Replacements in a minibinder against an archaeal HD domain protein

The target is an HD domain-containing protein from Archaea, or possibly one domain of it.

Target sequence: MNLTEFVKPLYKDKDSMHDFSHILRIRKRVSELKKNYSVDEGKLEFLIYFHGLKDYVKKNEKKIVSMGFPKEWINALYRHTKNPKSVEEKIVCDANSLDNVGKSGLKKCIEYGKSIGRSEEESVKYFKKEVKRIKFYTKEGKLIGNEL

Starting binder sequence: MTLKELVAKVEEAEKNGKPLSYKELREAMKEAFQAENAELREKLLDVLESFDDDMLTEEAVEKLKEINAKQ

Modelled complex:
């Protein structure tokens, strides 16, 4: 099954920061972060492509299982951004967090703020606060995050 | 709409068996964020950002009800 063809239409109603382009950026970061880890590639691919589709997956769990994705991976999806457990969850969590730091993260935060009526000043203040709260779960995520 | 009005709308939708869609809830939270004072705006922003990134709709609703109850 081609996961891109399956999930891409499901992202069409997402805002520009959380649409399919965000998934592609996460995928690129995951390819960097996974190099020193033994990972289940199938689980990793599932977590990347379904990252922003928790509501869809929740409503369609039987269908997702029938497509060959274990219930365990579905449960991992629900927790991976709040309390990642496995190495795959930690890698995707860090990849997502890296999209939110540095100069590009600031630009994203300001653009998102405009879309919800937040002033640029409020956006910069929020960004600085959120960057300090971000936790990285992999050594590589911490190193890259600190350099950004 | 205010946060109080948003929560009332969500509760009415649940009562009627027709929960708000992702889009409807997102737009309502955006309106509440724009309408509220600085302290409440920050709490609403935390929910809205989480909702847009990966939070389940039912989790977002529960957080909104919690914030409203403390007002």
């Amino acid at each position: 099954m081609n996961l891109t063809e399956f999930v891409k239409p499901l992202y069409k109603d997402k805002d520009s920061m959380h649409d399919f382009s965000h998934i592609l950026r996460i995928r690129k970061r995951v390819s960097e972060l996974k190099k020193n880890y033994s990972v289940d590639e199938g689980k990793l691919e599932f977590l990347i492509y379904f990252h922003g589709l928790k509501d869809y997956v929740k409503k369609n769990e039987k269908k997702i299982v029938s497509m060959g994705f274990p219930k365990e991976w579905i449960n991992a999806l629900y927790r991976h951004t709040k309390n990642p457990k496995s190495v795959e969850e930690k890698i995707v969590c860090d990849a997502n967090s890296l999209d939110n730091v540095g100069k590009s993260g600031l630009k994203k935060c300001i653009e998102y703020g405009k879309s919800i009526g937040r002033s640029e000043e409020e956006s910069v203040k929020y960004f600085k606060k959120e960057v300090k709260r971000i936790k990285f779960y992999t050594k590589e995520g911490k190193l890259i995050g600190n350099e950004l | 709409m205010t946060l109080k009005e948003l929560v009332a709308k969500v509760e009415e939708a649940e009562k009627n068996g027709k929960p708000l869609s992702y889009k409807e809830l997102r737009e309502a939270m955006k309106e509440a964020f724009q309408a509220e004072n600085a302290e409440l705006r920050e709490k609403l922003l935390d929910v809205l950002e989480s909702f847009d990134d990966d939070m389940l709709t039912e989790e977002a609703v529960e957080k909104l009800k919690e914030i409203n109850a403390k007002q």

None of these binders has been made or assayed, and all structures and effects on binding are computed predictions.

1. The first mutant combines L45N and E49S in the binder's third helix. In the starting design, which serves as the baseline, L45 rests against target R118 and Y126, and E49 against target Y112. The pair is predicted to impair binding and is dropped. The mutant cannot be placed reliably on the target. Lost packing against the tyrosines may contribute, but neither replacement can be blamed alone.

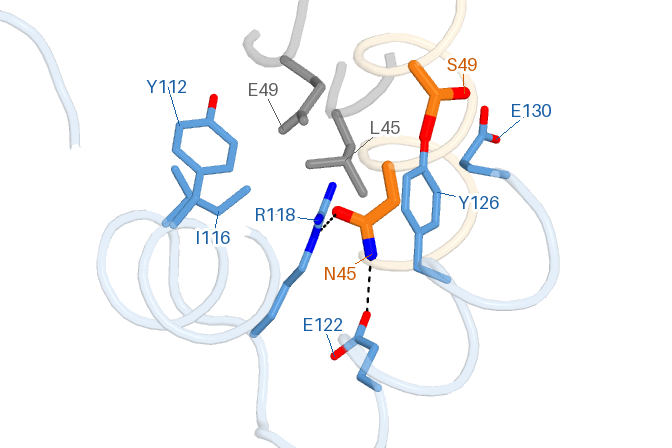
L45N and E49S near target Y112, R118 and Y126, with old side chains gray, new ones orange and target residues blue. Each close-up shows one of several predicted models, with close polar atoms joined by dashes; a bond that most other predictions lack is treated as absent in the text.

2. E58D shortens a fourth-helix acid that forms a salt bridge with target K58. Predicted binding is essentially unchanged, and the baseline stays. Aspartate keeps the bridge, so either length seems to serve, although binder F33 loses its packing on target I116 and R118.

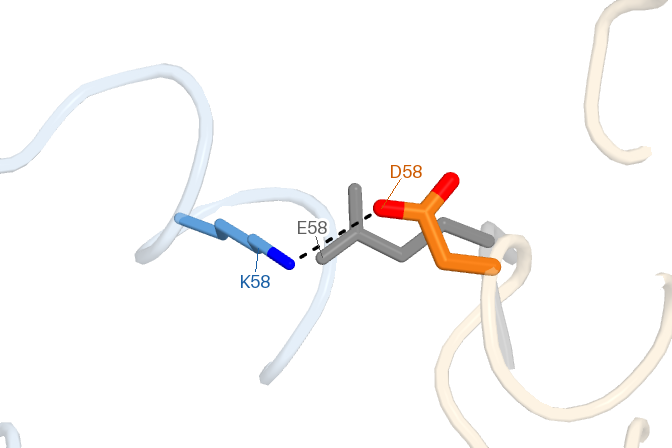
E58D beside target K58.

3. K23Q, R26A and Q34N alter the second helix, and R41K the third. K23 pairs with target D13, and R26 only grazes target D15, Y112, S115 and I116. Q34 lies on target I116 and hydrogen-bonds to its backbone, while R41 pairs with target E122. This mutant is expected to be a weaker binder and is set aside. Its position on the target is uncertain, perhaps because several polar anchors are disturbed together.

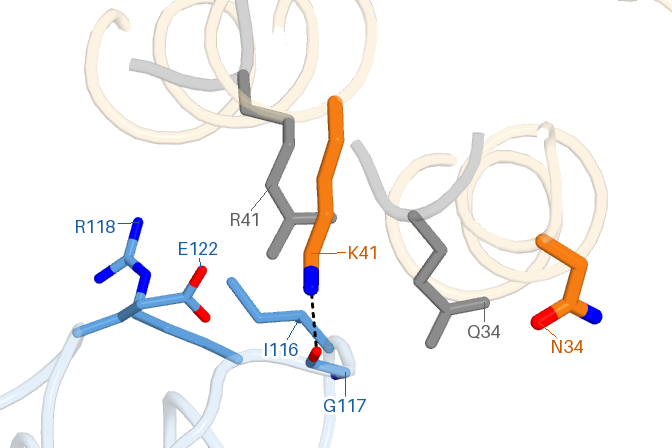
R41K and Q34N with target I116, G117, R118 and E122.

4. L56F enlarges a loop residue that lies against target K54, D55 and K58. The replacement is predicted to leave binding about the same and is not kept. The ring retains both lysines and trades D55 for target Y78. Gains and losses elsewhere may cancel: binder Y22 and R26 reach target K14 and D15, while binder K30 loses its hydrogen bond to the target S115 backbone.

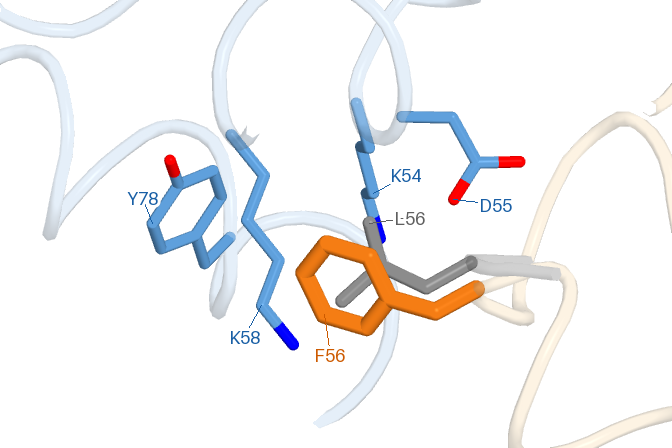
L56F among target K54, D55, K58 and Y78.

5. F33Y adds a hydroxyl to a second-helix ring that covers target I116 and R118. No real change in binding is predicted, so phenylalanine remains. Tyrosine holds I116 but leaves R118, and binder E49 gains a hydrogen bond to target Y126. Either ring appears adequate over the isoleucine.

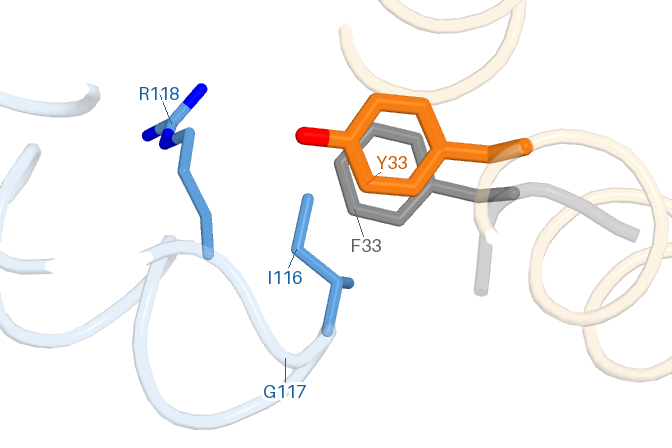
F33Y next to target I116, G117 and R118.

6. D54E lengthens a loop acid that engages target K54 through packing, a salt bridge and a backbone hydrogen bond. The mutant is expected to bind much like the baseline, which stands. Glutamate keeps the backbone bond but gives up the bridge, instead touching and hydrogen-bonding to target T81. One polar partner probably substitutes for the other.

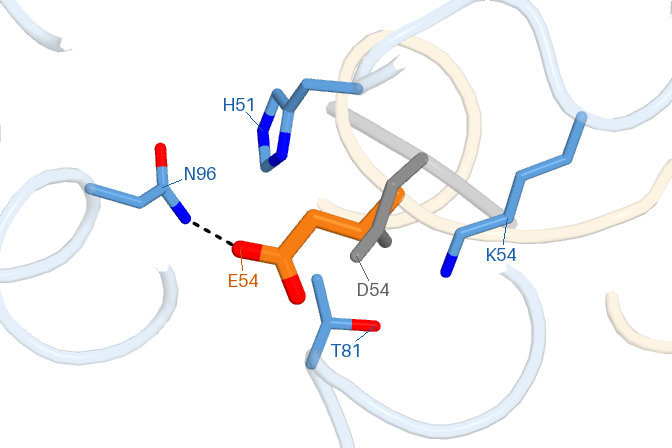
D54E with target H51, K54, T81 and N96.

7. R41E and D53V both fall in the third helix. R41 is the partner of target E122, and D53 sits against target H18 while hydrogen-bonding to target N96. Together they are predicted to weaken binding, and neither is retained. No dependable complex emerges. Glutamate would face a like charge and valine has no polar side chain to offer N96, so either could be responsible.

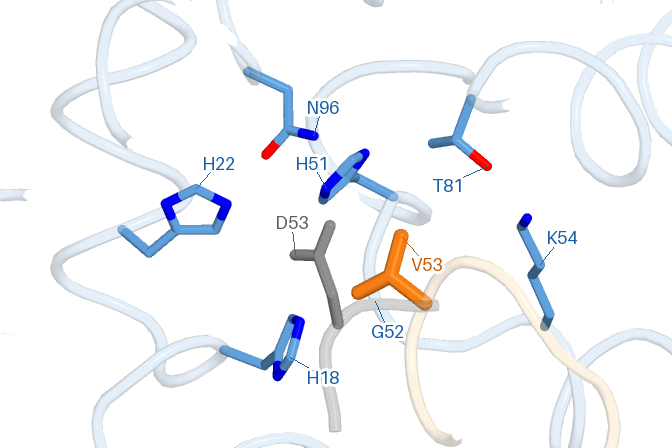
D53V amid target H18, H22, H51 and N96.

8. D52N neutralizes a third-helix acid that lies close to the like charge of target D15, touches target H18 and Y112, and hydrogen-bonds to the latter. The predicted effect on binding is negligible, and the baseline is unchanged. The amide hydrogen-bonds to both D15 and Y112. Any relief of repulsion may be offset by lost packing on Y112 and the broken bond from binder K30 to target S115.

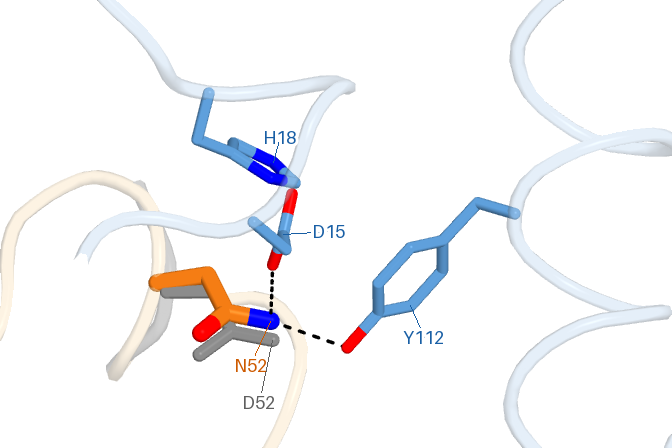
D52N with target D15, H18 and Y112.

9. R41A, on its own, trims away the side chain that bridges to target E122. A weaker binder is expected, so arginine stays. The mutant has no well-defined binding position. This single replacement suggests that R41 is an anchor, and its loss could also account for mutants 3 and 7. If so, even lysine may lack the reach or hydrogen-bonding geometry of the guanidinium group.

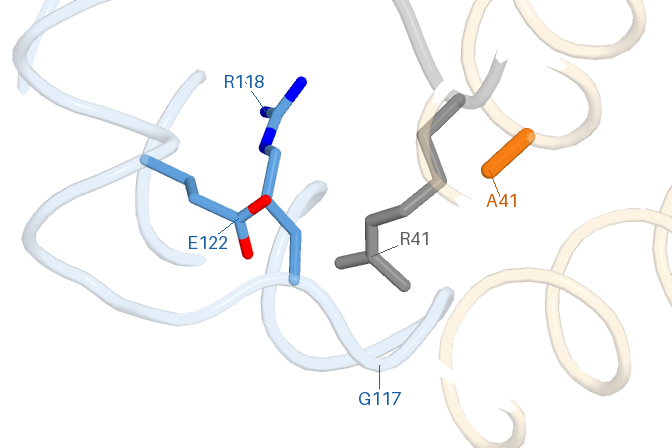
R41A overlaid on the baseline's pose, near target G117, R118 and E122.

10. This mutant carries K30W, F33D, D54Q and E58W. K30 bonds to the target S115 backbone and, like F33, leans on target I116. F33 also meets target R118, while D54 and E58 pair with target K54 and K58, respectively. The set is predicted to impair binding and is discarded. How it would dock is unresolved. Putting a charge against I116 while removing both acids facing the lysines could disrupt the two areas at once.

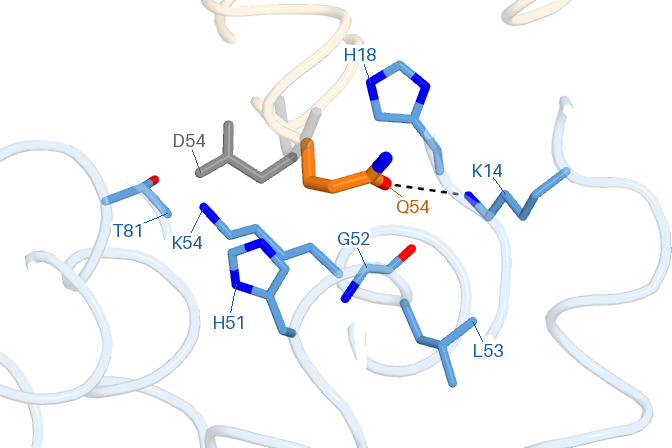
D54Q near target H51, L53, K54 and T81.

11. D46I and F51S change the third helix, where D46 lies near the like-charged target E130 and F51 only brushes target D55. These replacements are predicted to weaken binding, and the baseline holds. The model finds no convincing placement, which the old contacts do little to explain. F51 might support the binder's own fold, but the pair does not isolate that effect.

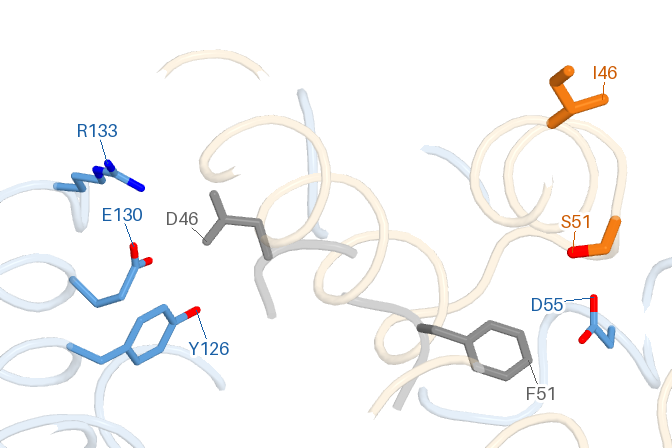
D46I and F51S overlaid on the baseline's pose, with target D55, Y126, E130 and R133.

12. E11D shortens a first-helix residue that has no lasting contact with the target. It is predicted to improve binding greatly, and this mutant becomes the baseline. D11 also stays clear of the target, but binder L48 gains a backbone hydrogen bond to target Y112, and binder E49 now touches and hydrogen-bonds to target H18. A shift in how the helices sit is possible, though the contacts do not show why this replacement would cause it.

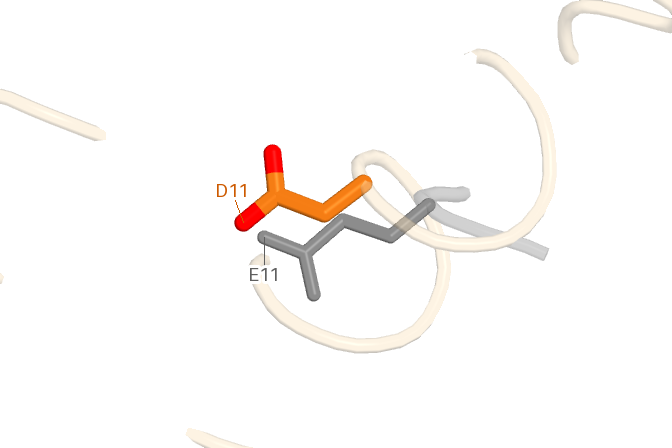
E11D, with no target residue close enough to be drawn.

13. K23D reverses the charge of a second-helix lysine that rests on target D13 and forms a salt bridge with it. The mutant is expected to be a much weaker binder and is rejected. It settles into no trustworthy pose. The likely cause is repulsion from D13, which shares a loop with another target acid, D15.

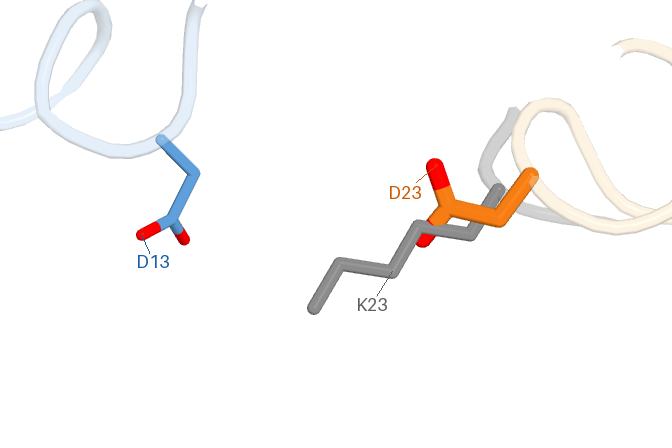
K23D beside target D13.

14. Y22R in the second helix accompanies L45S, D46G and D53N in the third. Y22 skims target K14, and L45 now lies on target Y112 and Y126. D46 bonds to target Y126 and pairs with target R133, close to E130. D53 contacts target K14 and H18 and hydrogen-bonds to target H22, H51 and N96. The combination is predicted to strengthen binding and is adopted as the baseline. R22 bridges to target D55 despite the nearby positive K14, S45 hydrogen-bonds to target R118, G46 scarcely reaches Y126, and N53 preserves the hydrogen bonds of D53. Binder F33 and R41 also gain contact with target G117. The new polar links may outweigh the lost ones, though no single replacement can take the credit.

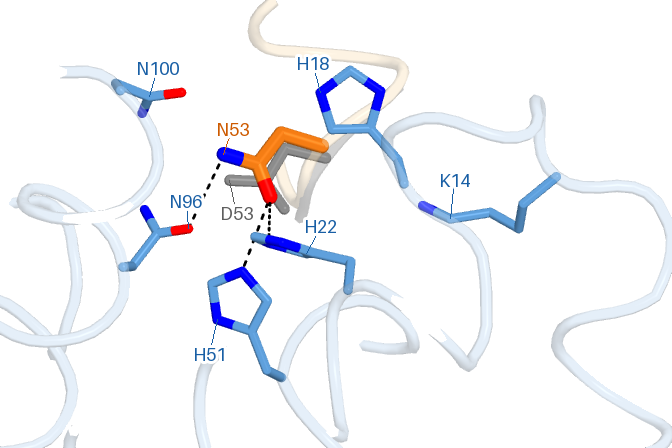
D53N among target K14, H18, H22, H51, N96 and N100.

15. L56A and T57S shrink neighbors where the loop enters the fourth helix. L56 touches target K54, D55 and K58, and T57 hydrogen-bonds to D55 through its backbone and side chain. The pair is predicted to improve binding and joins the baseline. Alanine still meets both lysines, and serine keeps the bonds to D55. Elsewhere, binder E42 gains a salt bridge to target K125, while binder E59 loses its bridge to target K82. Smaller side chains may let the binder seat more comfortably.

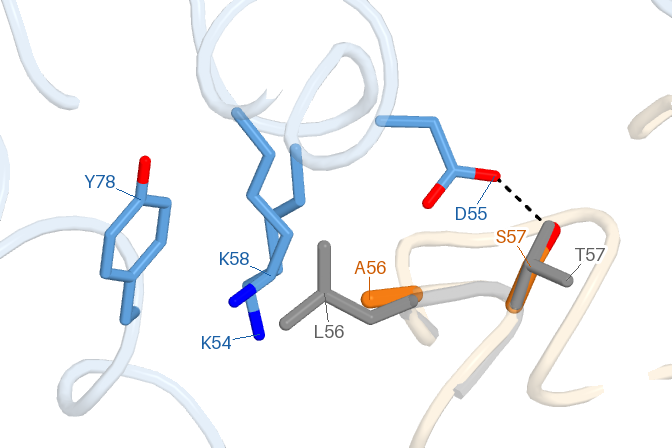
L56A and T57S with target K54, D55, K58 and Y78.

16. Q34E, R41Y, D54K and E59W span the interface. Q34 bonds to the target I116 backbone, and R41 engages target E122 and the G117 backbone. D54 pairs with target K54 and touches target H51 and T81, while E59 leans on target K82. This mutant is predicted to impair binding severely and is not carried forward. Its docking is indeterminate. Losing R41 was harmful alone in mutant 9, and a lysine facing target K54 probably adds repulsion.

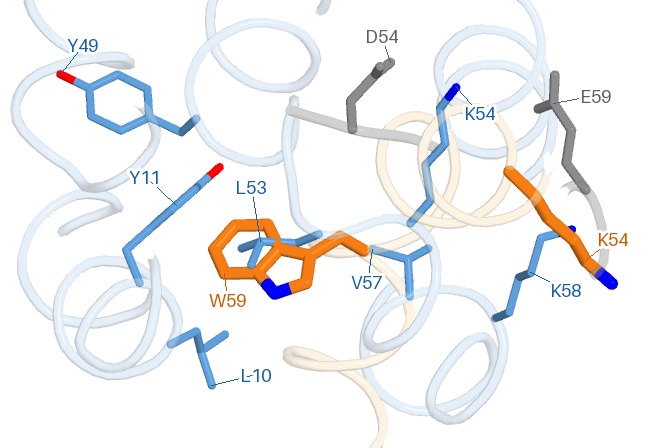
D54K and E59W overlaid on the baseline's pose, with target residues including L53, K54, V57 and K58.

17. N53E is paired with E58M. N53 has a backbone bond to target K14, rests on target H18 and hydrogen-bonds to target H51 and N96, whereas E58 now only grazes target K58. A far weaker binder is expected, and the baseline is retained. E53 exchanges H51 for bonds to target H22 and N100, M58 makes no steady contact, and binder A56 loses target K54 and K58. The longer side chain at 53 may push the adjoining loop away, although methionine could share the blame.

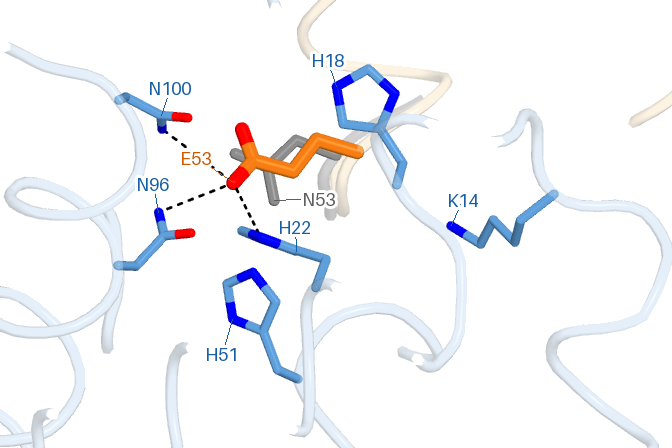
N53E among target K14, H18, H22, H51, N96 and N100.

The best design is mutant 15, which carries E11D, Y22R, L45S, D46G, D53N, L56A and T57S. It has a confidently modelled interface and is expected to be a far stronger binder than the starting design.

Final binder sequence: MTLKELVAKVDEAEKNGKPLSRKELREAMKEAFQAENAELREKLSGVLESFDNDMASEEAVEKLKEINAKQ

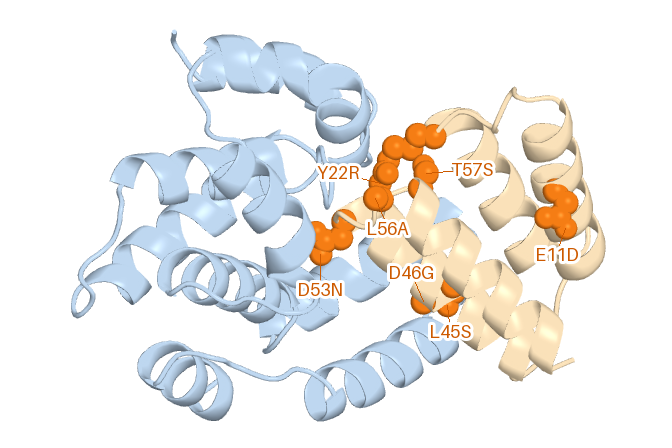
The whole final complex, with the target pale blue, the binder pale orange and side chains that differ from the start as orange spheres.

The predictions favor a largely polar binder with arginine at 41, facing target E122 and G117. Beside it, K30, Q34, L48 and an aromatic ring at 33 hold the target's S115–R118 stretch, while E49 and D52 lie against target Y112 and E42 pairs with target K125 and K129. Binder position 53 seems to suit a short polar side chain, asparagine or aspartate, near target H18, H51 and N96. The following loop and helix take an acid at 54 for target K54 or T81, and a hydroxyl at 57 for target D55.

Arginine at 22, serine at 45, glycine at 46, alanine at 56 and serine at 57 are favored only as parts of combinations. Aspartate at 11 is favored by itself, for unexplained reasons. The clearest things to avoid are removing R41 and placing an acid at 23, near target D13. With less certainty, the predictions also disfavor valine or glutamate at 53, a positive charge at 54 and an acid at 33.